# Changing a minibinder against an iron-sulfur cluster assembly accessory protein

The target is an iron-sulfur cluster assembly accessory protein from a Chloroflexota bacterium.

Target sequence: MPLIFTERARAALKRLLDETEHEPGQVIRMRSDVHGHYHLVLGARQEDDQAVEHEGEVVLVIKASVGAHLAEHLRGAELDILETAEGPVLDVPKVQEGR

Starting binder: MLTEKERRKLLDELHDAMVDDYNAAKTEEERKAVMRRYKKLFKEVAKSPKQARNYINGAGSLLVSNQ

In silico complex, binder last:
Amino acid sequence: MPLIFTERARAALKRLLDETEHEPGQVIRMRSDVHGHYHLVLGARQEDDQAVEHEGEVVLVIKASVGAHLAEHLRGAELDILETAEGPVLDVPKVQEGR
Amino acid sequence: MLTEKERRKLLDELHDAMVDDYNAAKTEEERKAVMRRYKKLFKEVAKSPKQARNYINGAGSLLVSNQ
């Protein structure tokens, strides 16, 4: 059950990966915290992670349970990355807090 | 002996498990117990107290959702 990212978001993820010093084999990985916020971190692709591509390149991997939850919440709506005064932010429509 | 790559992988796996257990817990007491257990595990695996705190607190993220 794939998540949908805007073209702008996928391009922003590619730029973020290129601009961040990382080792071969590291990727940007989306996971959640205990407060329900989503984080993008440098990490390694895990066995069940979902992949997001930009121009044939994997630019993001997503913890499977996080991807499934977001896909159910968004129901095909696209995720975006917005530029703010404090830097880029993953724009997720409001979700149910705590589960 | 863990390499640094192996340590980071294990810490990432512990973080994933902590969130899963936290979300599966049914009471606040259970959630507190999850946090106490995983704090101990992070401290045992991390190279330093700073690295452990980074995983416990979620520091080091490239970006965070606006929720």

All structures and binding outcomes here are computed predictions, not measurements.

## Step 1: H15Q, D16E and V19F

Together, H15Q, D16E and V19F are predicted to bind much worse, so the starting binder remains the current lead. In its first helix, H15 rests against target R31, V19 meets target S32 and D33, and D16 engages target R29 and K63. The variant cannot be placed reliably, and no single change can be blamed.

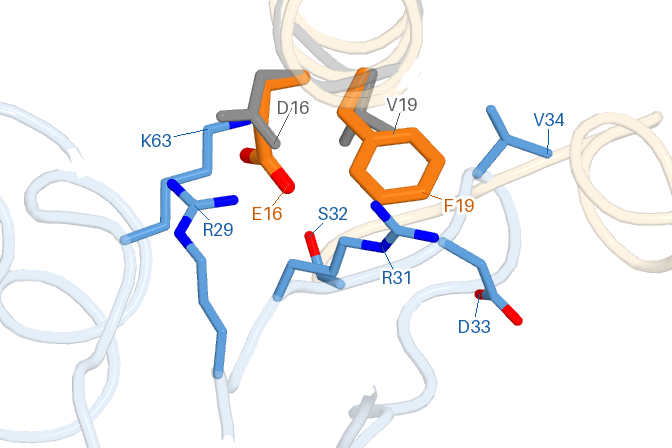
V19F and D16E, overlaid on the earlier pose near target R29, D33 and K63, with old side chains gray, new ones orange and target residues blue. Only one of the repeated predictions is pictured each time, with dashes for its possible hydrogen bonds; the text counts only contacts that most of the models share.

## Step 2: D20E

The calculation strongly disfavors D20E, and it is dropped. Binder D20, in the first helix, forms a salt bridge with target K63. Glutamate keeps the charge but adds a methylene group, and no dependable pose emerges. The pairing probably depends on reach as well as charge.

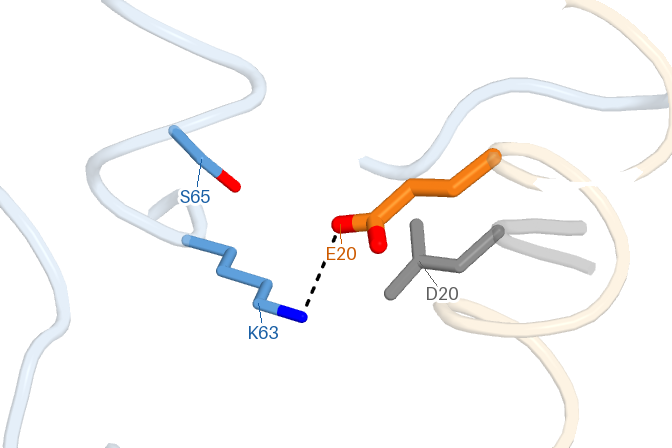
D20E beside target K63 and S65.

## Step 3: D20E and V64S

Combining D20E with V64S also has a large negative predicted effect. Binder V64, in the C-terminal loop, lies against target H39, and serine offers less nonpolar surface. The discarded variant has no reliable pose, but D20E does that alone, so little is learned about serine.

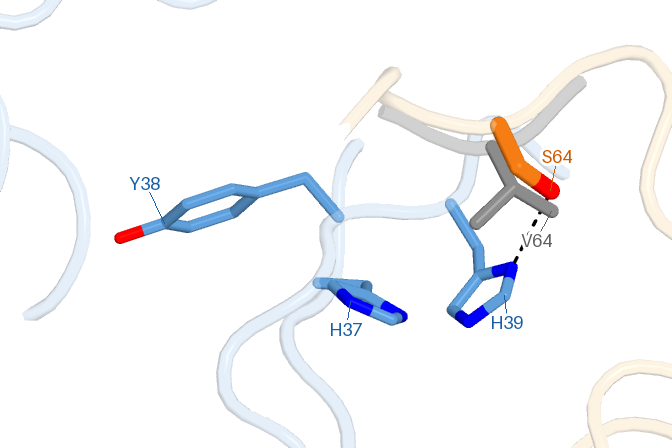
V64S near target H37, Y38 and H39.

## Step 4: N23E and L62S

With N23E and L62S, predicted binding is far worse and the current lead stands. Binder N23 has no persistent contact, whereas loop residue L62 nestles against target L16, V41 and L42. Losing that hydrophobic anchor plausibly explains the unresolved pose, although the added charge may contribute.

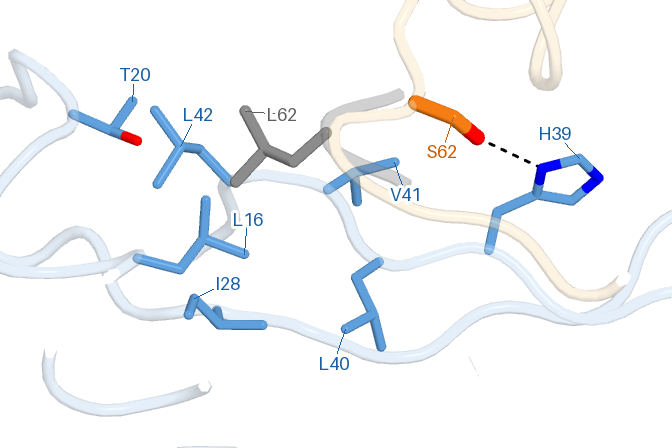
L62S among target L16, L40, V41 and L42.

## Step 5: R8M

R8M is disfavored by the calculation and set aside. Binder R8, early in the first helix, pairs with target E23; neutral methionine instead lies against target Q26, G43 and A44. The pose shifts, with binder D16 trading target R29 for R31 and binder D20 losing target K63. The positive charge may help keep the helix in register.

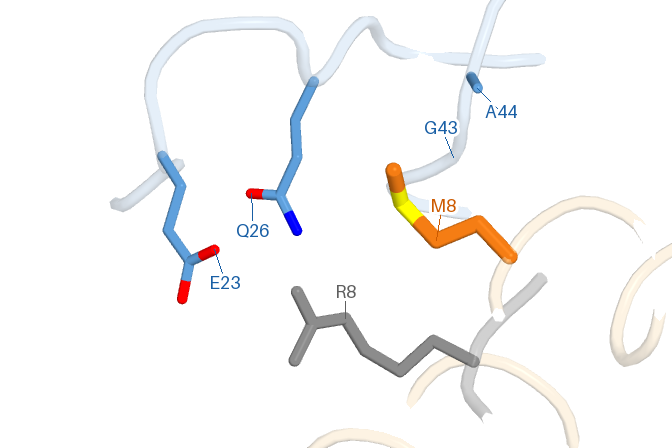
R8M with target E23, Q26, G43 and A44.

## Step 6: I56Y, A59G and S65I

The combination of I56Y, A59G and S65I is predicted to bind better and becomes the current lead. Binder position 56, in the third helix, makes no lasting contact before or after, and loop residue G59 only grazes target V41. Binder S65 hydrogen bonds to the backbone of target Y38 and touches Y38 and L90. Isoleucine gives up that bonding but covers target Y38, H39 and L90.

Nearby, binder S61 switches from target H39 to the L40 backbone, and binder L63 loses its backbone bond to target L40. Greater nonpolar coverage may drive the gain, but the changes are not tested separately.

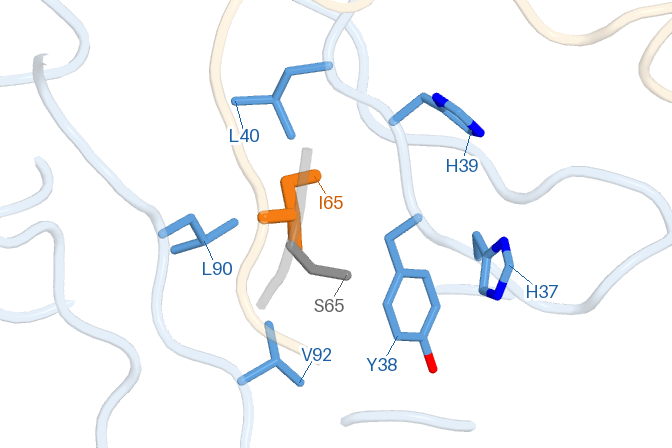
S65I beside target Y38, H39 and L90.

## Step 7: Y22L

The predicted effect of Y22L is strongly negative, so tyrosine stays. Binder Y22, in the first helix, leans against target V34. Leucine is hydrophobic too, yet yields no trustworthy pose, suggesting that the ring's breadth or reach matters.

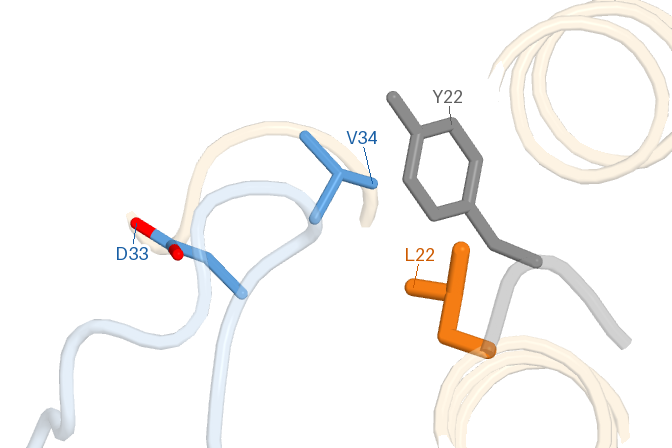
Y22L near target D33 and V34.

## Step 8: M35L, G58Y and V64W

A variant carrying M35L, G58Y and V64W is heavily disfavored by the calculation and is not kept. In the binder's second helix, L35 only skims target V34, which methionine contacts well. In its loop, Y58 gains contact with target H39, but W64 loses valine's close fit to target V89 and backbone pairing with target L90. Binder N66 loses that pairing too, so the bulky rings may displace the loop.

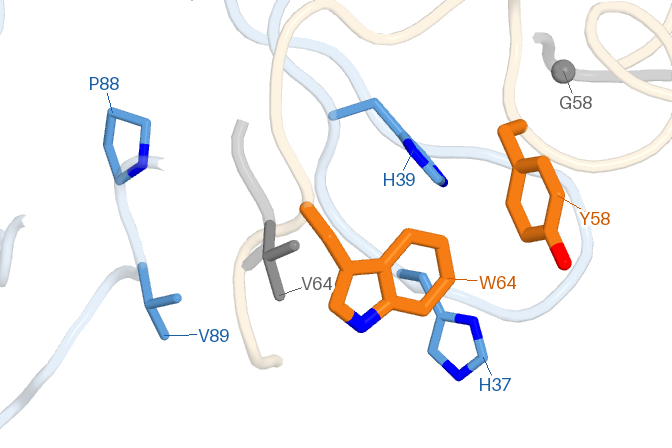
V64W and G58Y with target H37, H39, P88 and V89.

## Step 9: D12H, E13R and V64Q

D12H, E13R and V64Q are predicted to bind worse than the current lead, which is retained. In the first helix, H12 replaces aspartate's salt bridge to target R31 with a hydrogen bond and reaches target V41, L42 and G43. Binder R13 hydrogen bonds to target Q46, while Q64 preserves valine's contacts. The new interactions may not repay the lost charge pair.

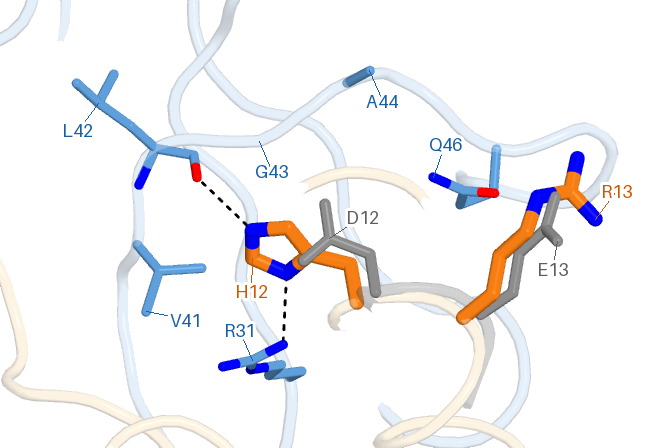
D12H and E13R near target R31, V41, L42 and Q46.

## Step 10: M18L, G60F and L63D

Predicted binding falls sharply with M18L, G60F and L63D, and none is carried forward. Binder M18 contacts target V34, G60 brushes target L40 and V41, and L63 sits against target L16 and L40. No credible pose remains. A charge on this hydrophobic patch could be responsible, as could a large ring replacing the loop glycine.

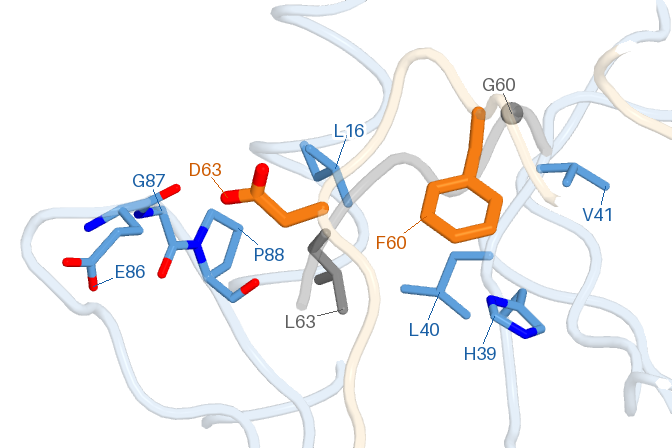
L63D and G60F near target L16, L40, V41 and P88.

## Step 11: D20N

The calculation strongly disfavors D20N, leaving aspartate in place. Asparagine is similar in size but neutral, and the salt bridge to target K63 fades to a glancing contact. Binder D16 also loses its backbone hydrogen bond to that lysine. Taken with D20E, this suggests a need for both negative charge and short length.

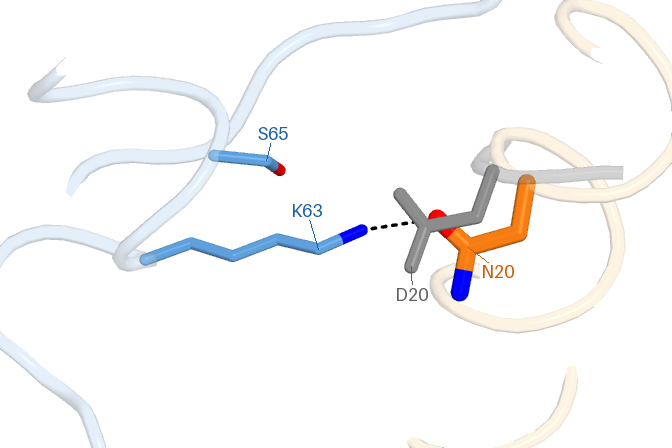
D20N beside target K63 and S65.

## Step 12: E13F, D16E and L62F

E13F, D16E and L62F give much worse predicted binding and are discarded. Binder E13 scarcely reaches target Q46, but D16 bridges to target R29, and L62 fits among target L16, I28, L40, V41 and L42. The pose becomes uncertain. Phenylalanine may crowd that pocket, though D16E, shared with step 1, is equally suspect.

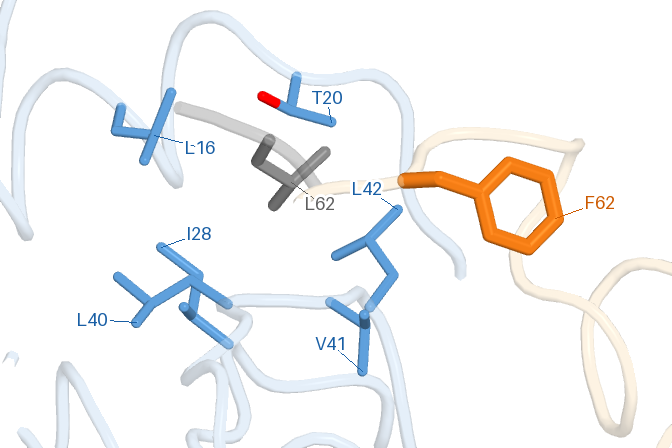
L62F, overlaid on the earlier pose, among target L16, I28, L40 and L42.

## Step 13: R8K and V64K

The pair R8K and V64K is strongly favored by the calculation and becomes the current lead. Binder R8 by now only brushes target Q26, and K8 keeps the charge without a stable contact. Binder K64 preserves valine's contact with target V89 and backbone pairing with target L90, while adding a salt bridge to target E86. Binder L63 moves from target L16 to I81.

Lysine plausibly suits position 64 because its hydrocarbon stem can cover a valine while its tip stays in a polar environment. Its contribution cannot be separated from that of R8K.

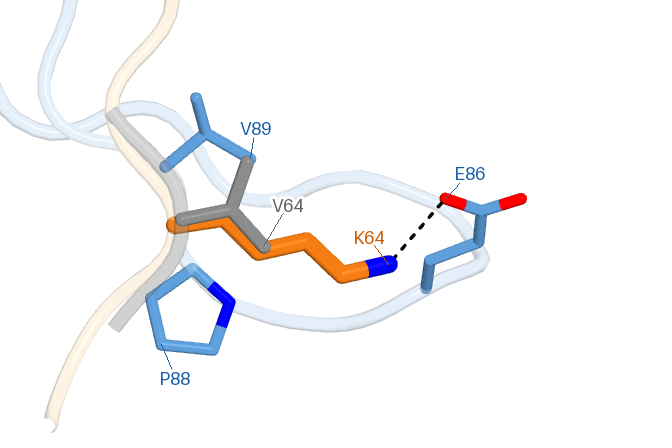
V64K with target E86, P88 and V89.

## Step 14: V19W and L62I

For V19W with L62I, the predicted effect is large and negative, so both are dropped. Binder V19 touches target D33, while L62 fills the hydrophobic pocket around target L40. The variant finds no convincing pose. Tryptophan may be too large, or isoleucine's branching near the backbone may spoil the fit.

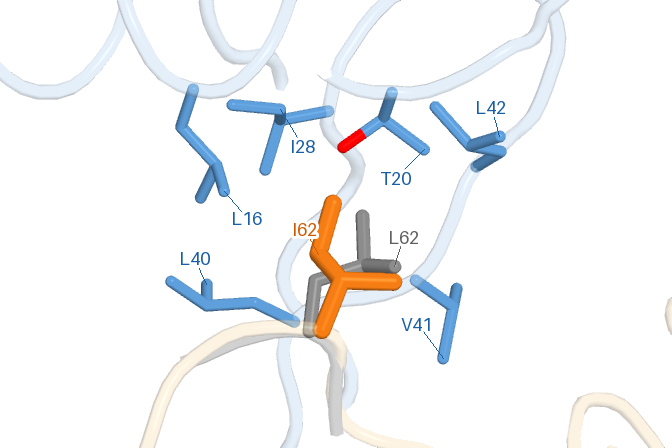
L62I among target L16, I28, L40 and L42.

## Step 15: G58D and K64V

G58D plus K64V is predicted to bind worse, and the current lead holds. Binder G58 makes backbone hydrogen bonds to target R31 and H39; aspartate loses them and brings a like charge near target D33. Binder V64 turns to target H39, abandoning lysine's contacts with target E86, V89 and L90. Charge repulsion and a shifted loop could both contribute.

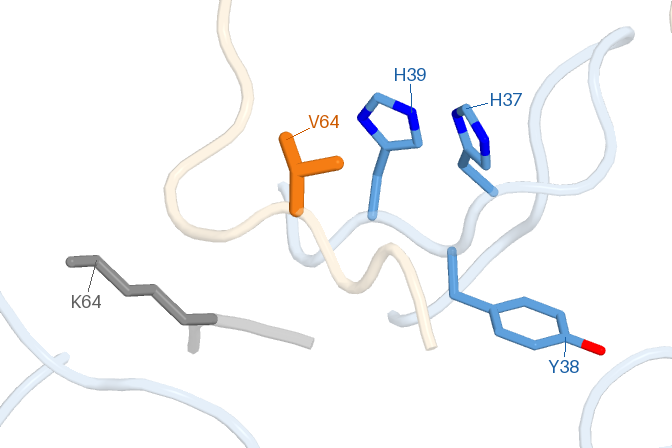
K64V, with the old binder overlaid on the new pose, near target H37, Y38 and H39.

## Step 16: K64S, I65L and N66P

Changing K64S, I65L and N66P together is strongly disfavored by the calculation, and the variant is rejected. Binder L65 gains backbone pairing with target Y38, but S64 and P66 both lose theirs with target L90. P66 touches target V89 and forfeits asparagine's bonds to target D91 and V92. Proline lacks a backbone NH, which probably helps undo the pairing along this strand.

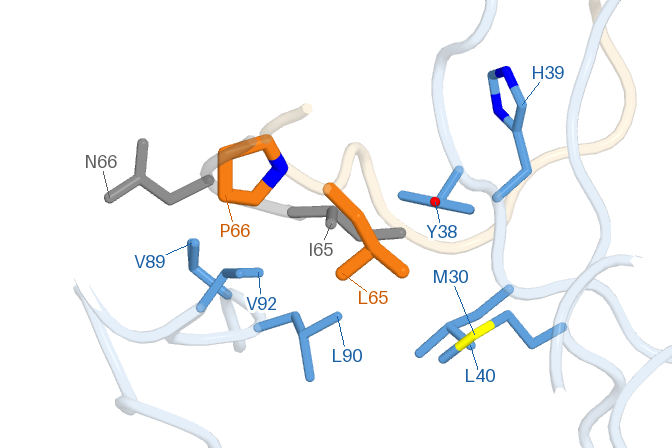
I65L and N66P near target Y38, V89, L90 and V92.

## Step 17: E28K

E28K has a positive predicted effect and joins the current lead. This position in the binder's second helix has no sustained target contact with either residue. Elsewhere, binder H15 gains target D33 and binder Q67 bonds to the target G36 backbone, while binder K64 loses its salt bridge to target E86, which therefore seems dispensable. The contacts do not clearly explain the gain; longer-range attraction to the acidic target is one possibility.

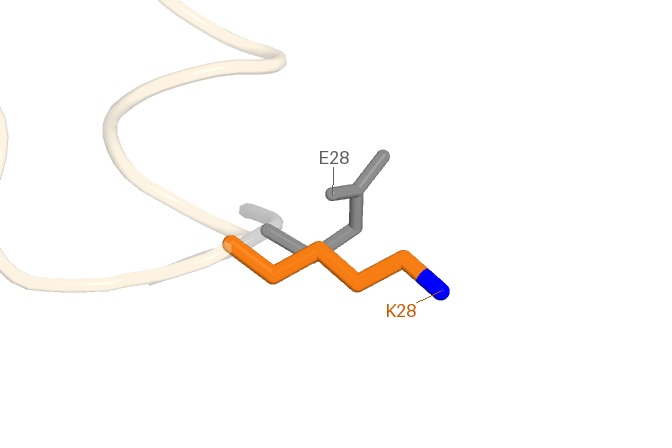
E28K, with no target residue close enough to be drawn.

## Step 18: D20F and Q67M

With D20F and Q67M, the binder is predicted to bind far worse, and neither change is kept. Phenylalanine cannot form the salt bridge to target K63. Methionine lacks the amide of terminal Q67, which hydrogen bonds to the backbone of target G36 and Y38. No reliable pose is found, and the earlier results at position 20 make D20F the likelier cause.

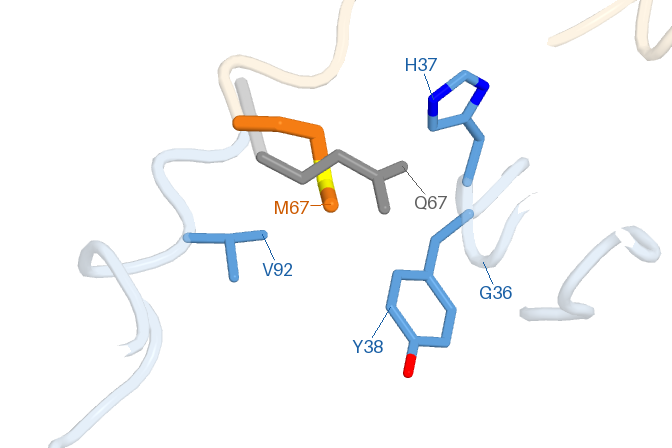
Q67M near target G36, H37 and Y38.

## Step 19: D12S, K64R and N66L

The predicted effect of D12S, K64R and N66L is strongly negative, leaving the current lead unchanged. Binder S12 hydrogen bonds to target R31 but cannot form aspartate's salt bridge. Binder R64 keeps lysine's contacts and adds a bond to target T84, while L66 retains its backbone pairing but loses the bond to target D91. Binder D16 also releases target K63. These polar losses may outweigh the gains.

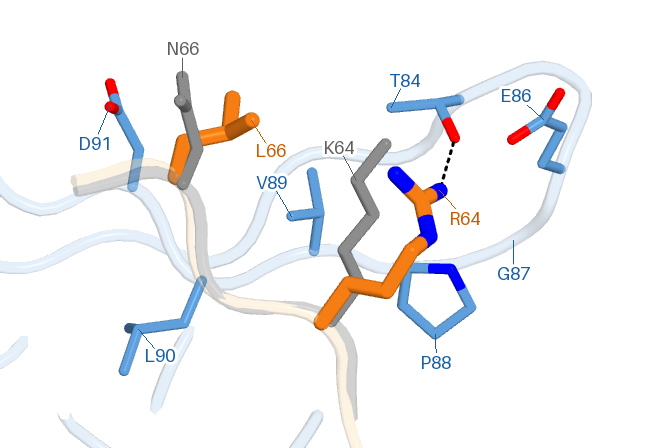
K64R and N66L with target T84, V89, L90 and D91.

## What the target wants from a binder

The best design overall comes from step 17. It carries R8K, E28K, I56Y, A59G, V64K and S65I, and is predicted to bind much better than the start, with a confidently modelled interface.

Final binder: MLTEKERKKLLDELHDAMVDDYNAAKTKEERKAVMRRYKKLFKEVAKSPKQARNYYNGGGSLLKINQ

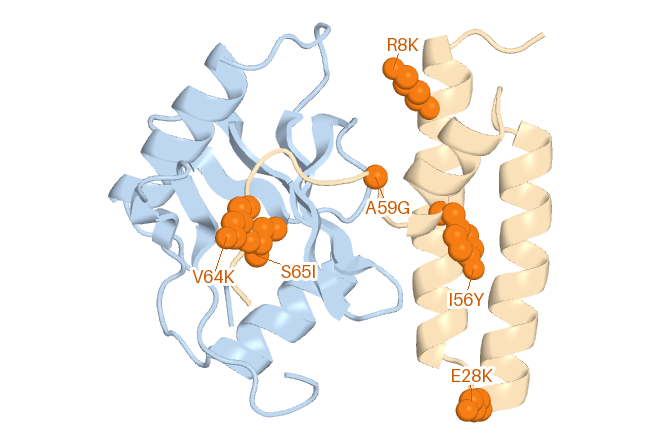
The final complex, with the target pale blue, the binder pale orange and side chains that differ from the start as orange spheres.

On the binder's first helix, the predictions favor aspartates at 12, 16 and 20, facing target R31, R29 and K63. The evidence is clearest at 20, where both a longer acid and a neutral amide are strongly disfavored. Binder Y22, accompanied by M18 and M35, covers target V34, and leucine is a poor substitute for its ring. Positive charge is favored at binder position 28 and probably at 8, though neither lysine contacts the target steadily.

In the binder's loop, the predictions favor hydrophobic side chains combined with backbone pairing to the target's strands. L62 and L63 fill the patch around target L40, I65 covers target Y38 and L90, and K64 and N66 pair with the target L90 backbone. The amides of binder N66 and Q67 add polar contacts.

Substitutions to avoid, on evidence from combined changes, include replacing the glycines at binder positions 58 and 60, putting bulky rings at 19, 62 or 64, making 62 or 63 polar, and placing proline at 66.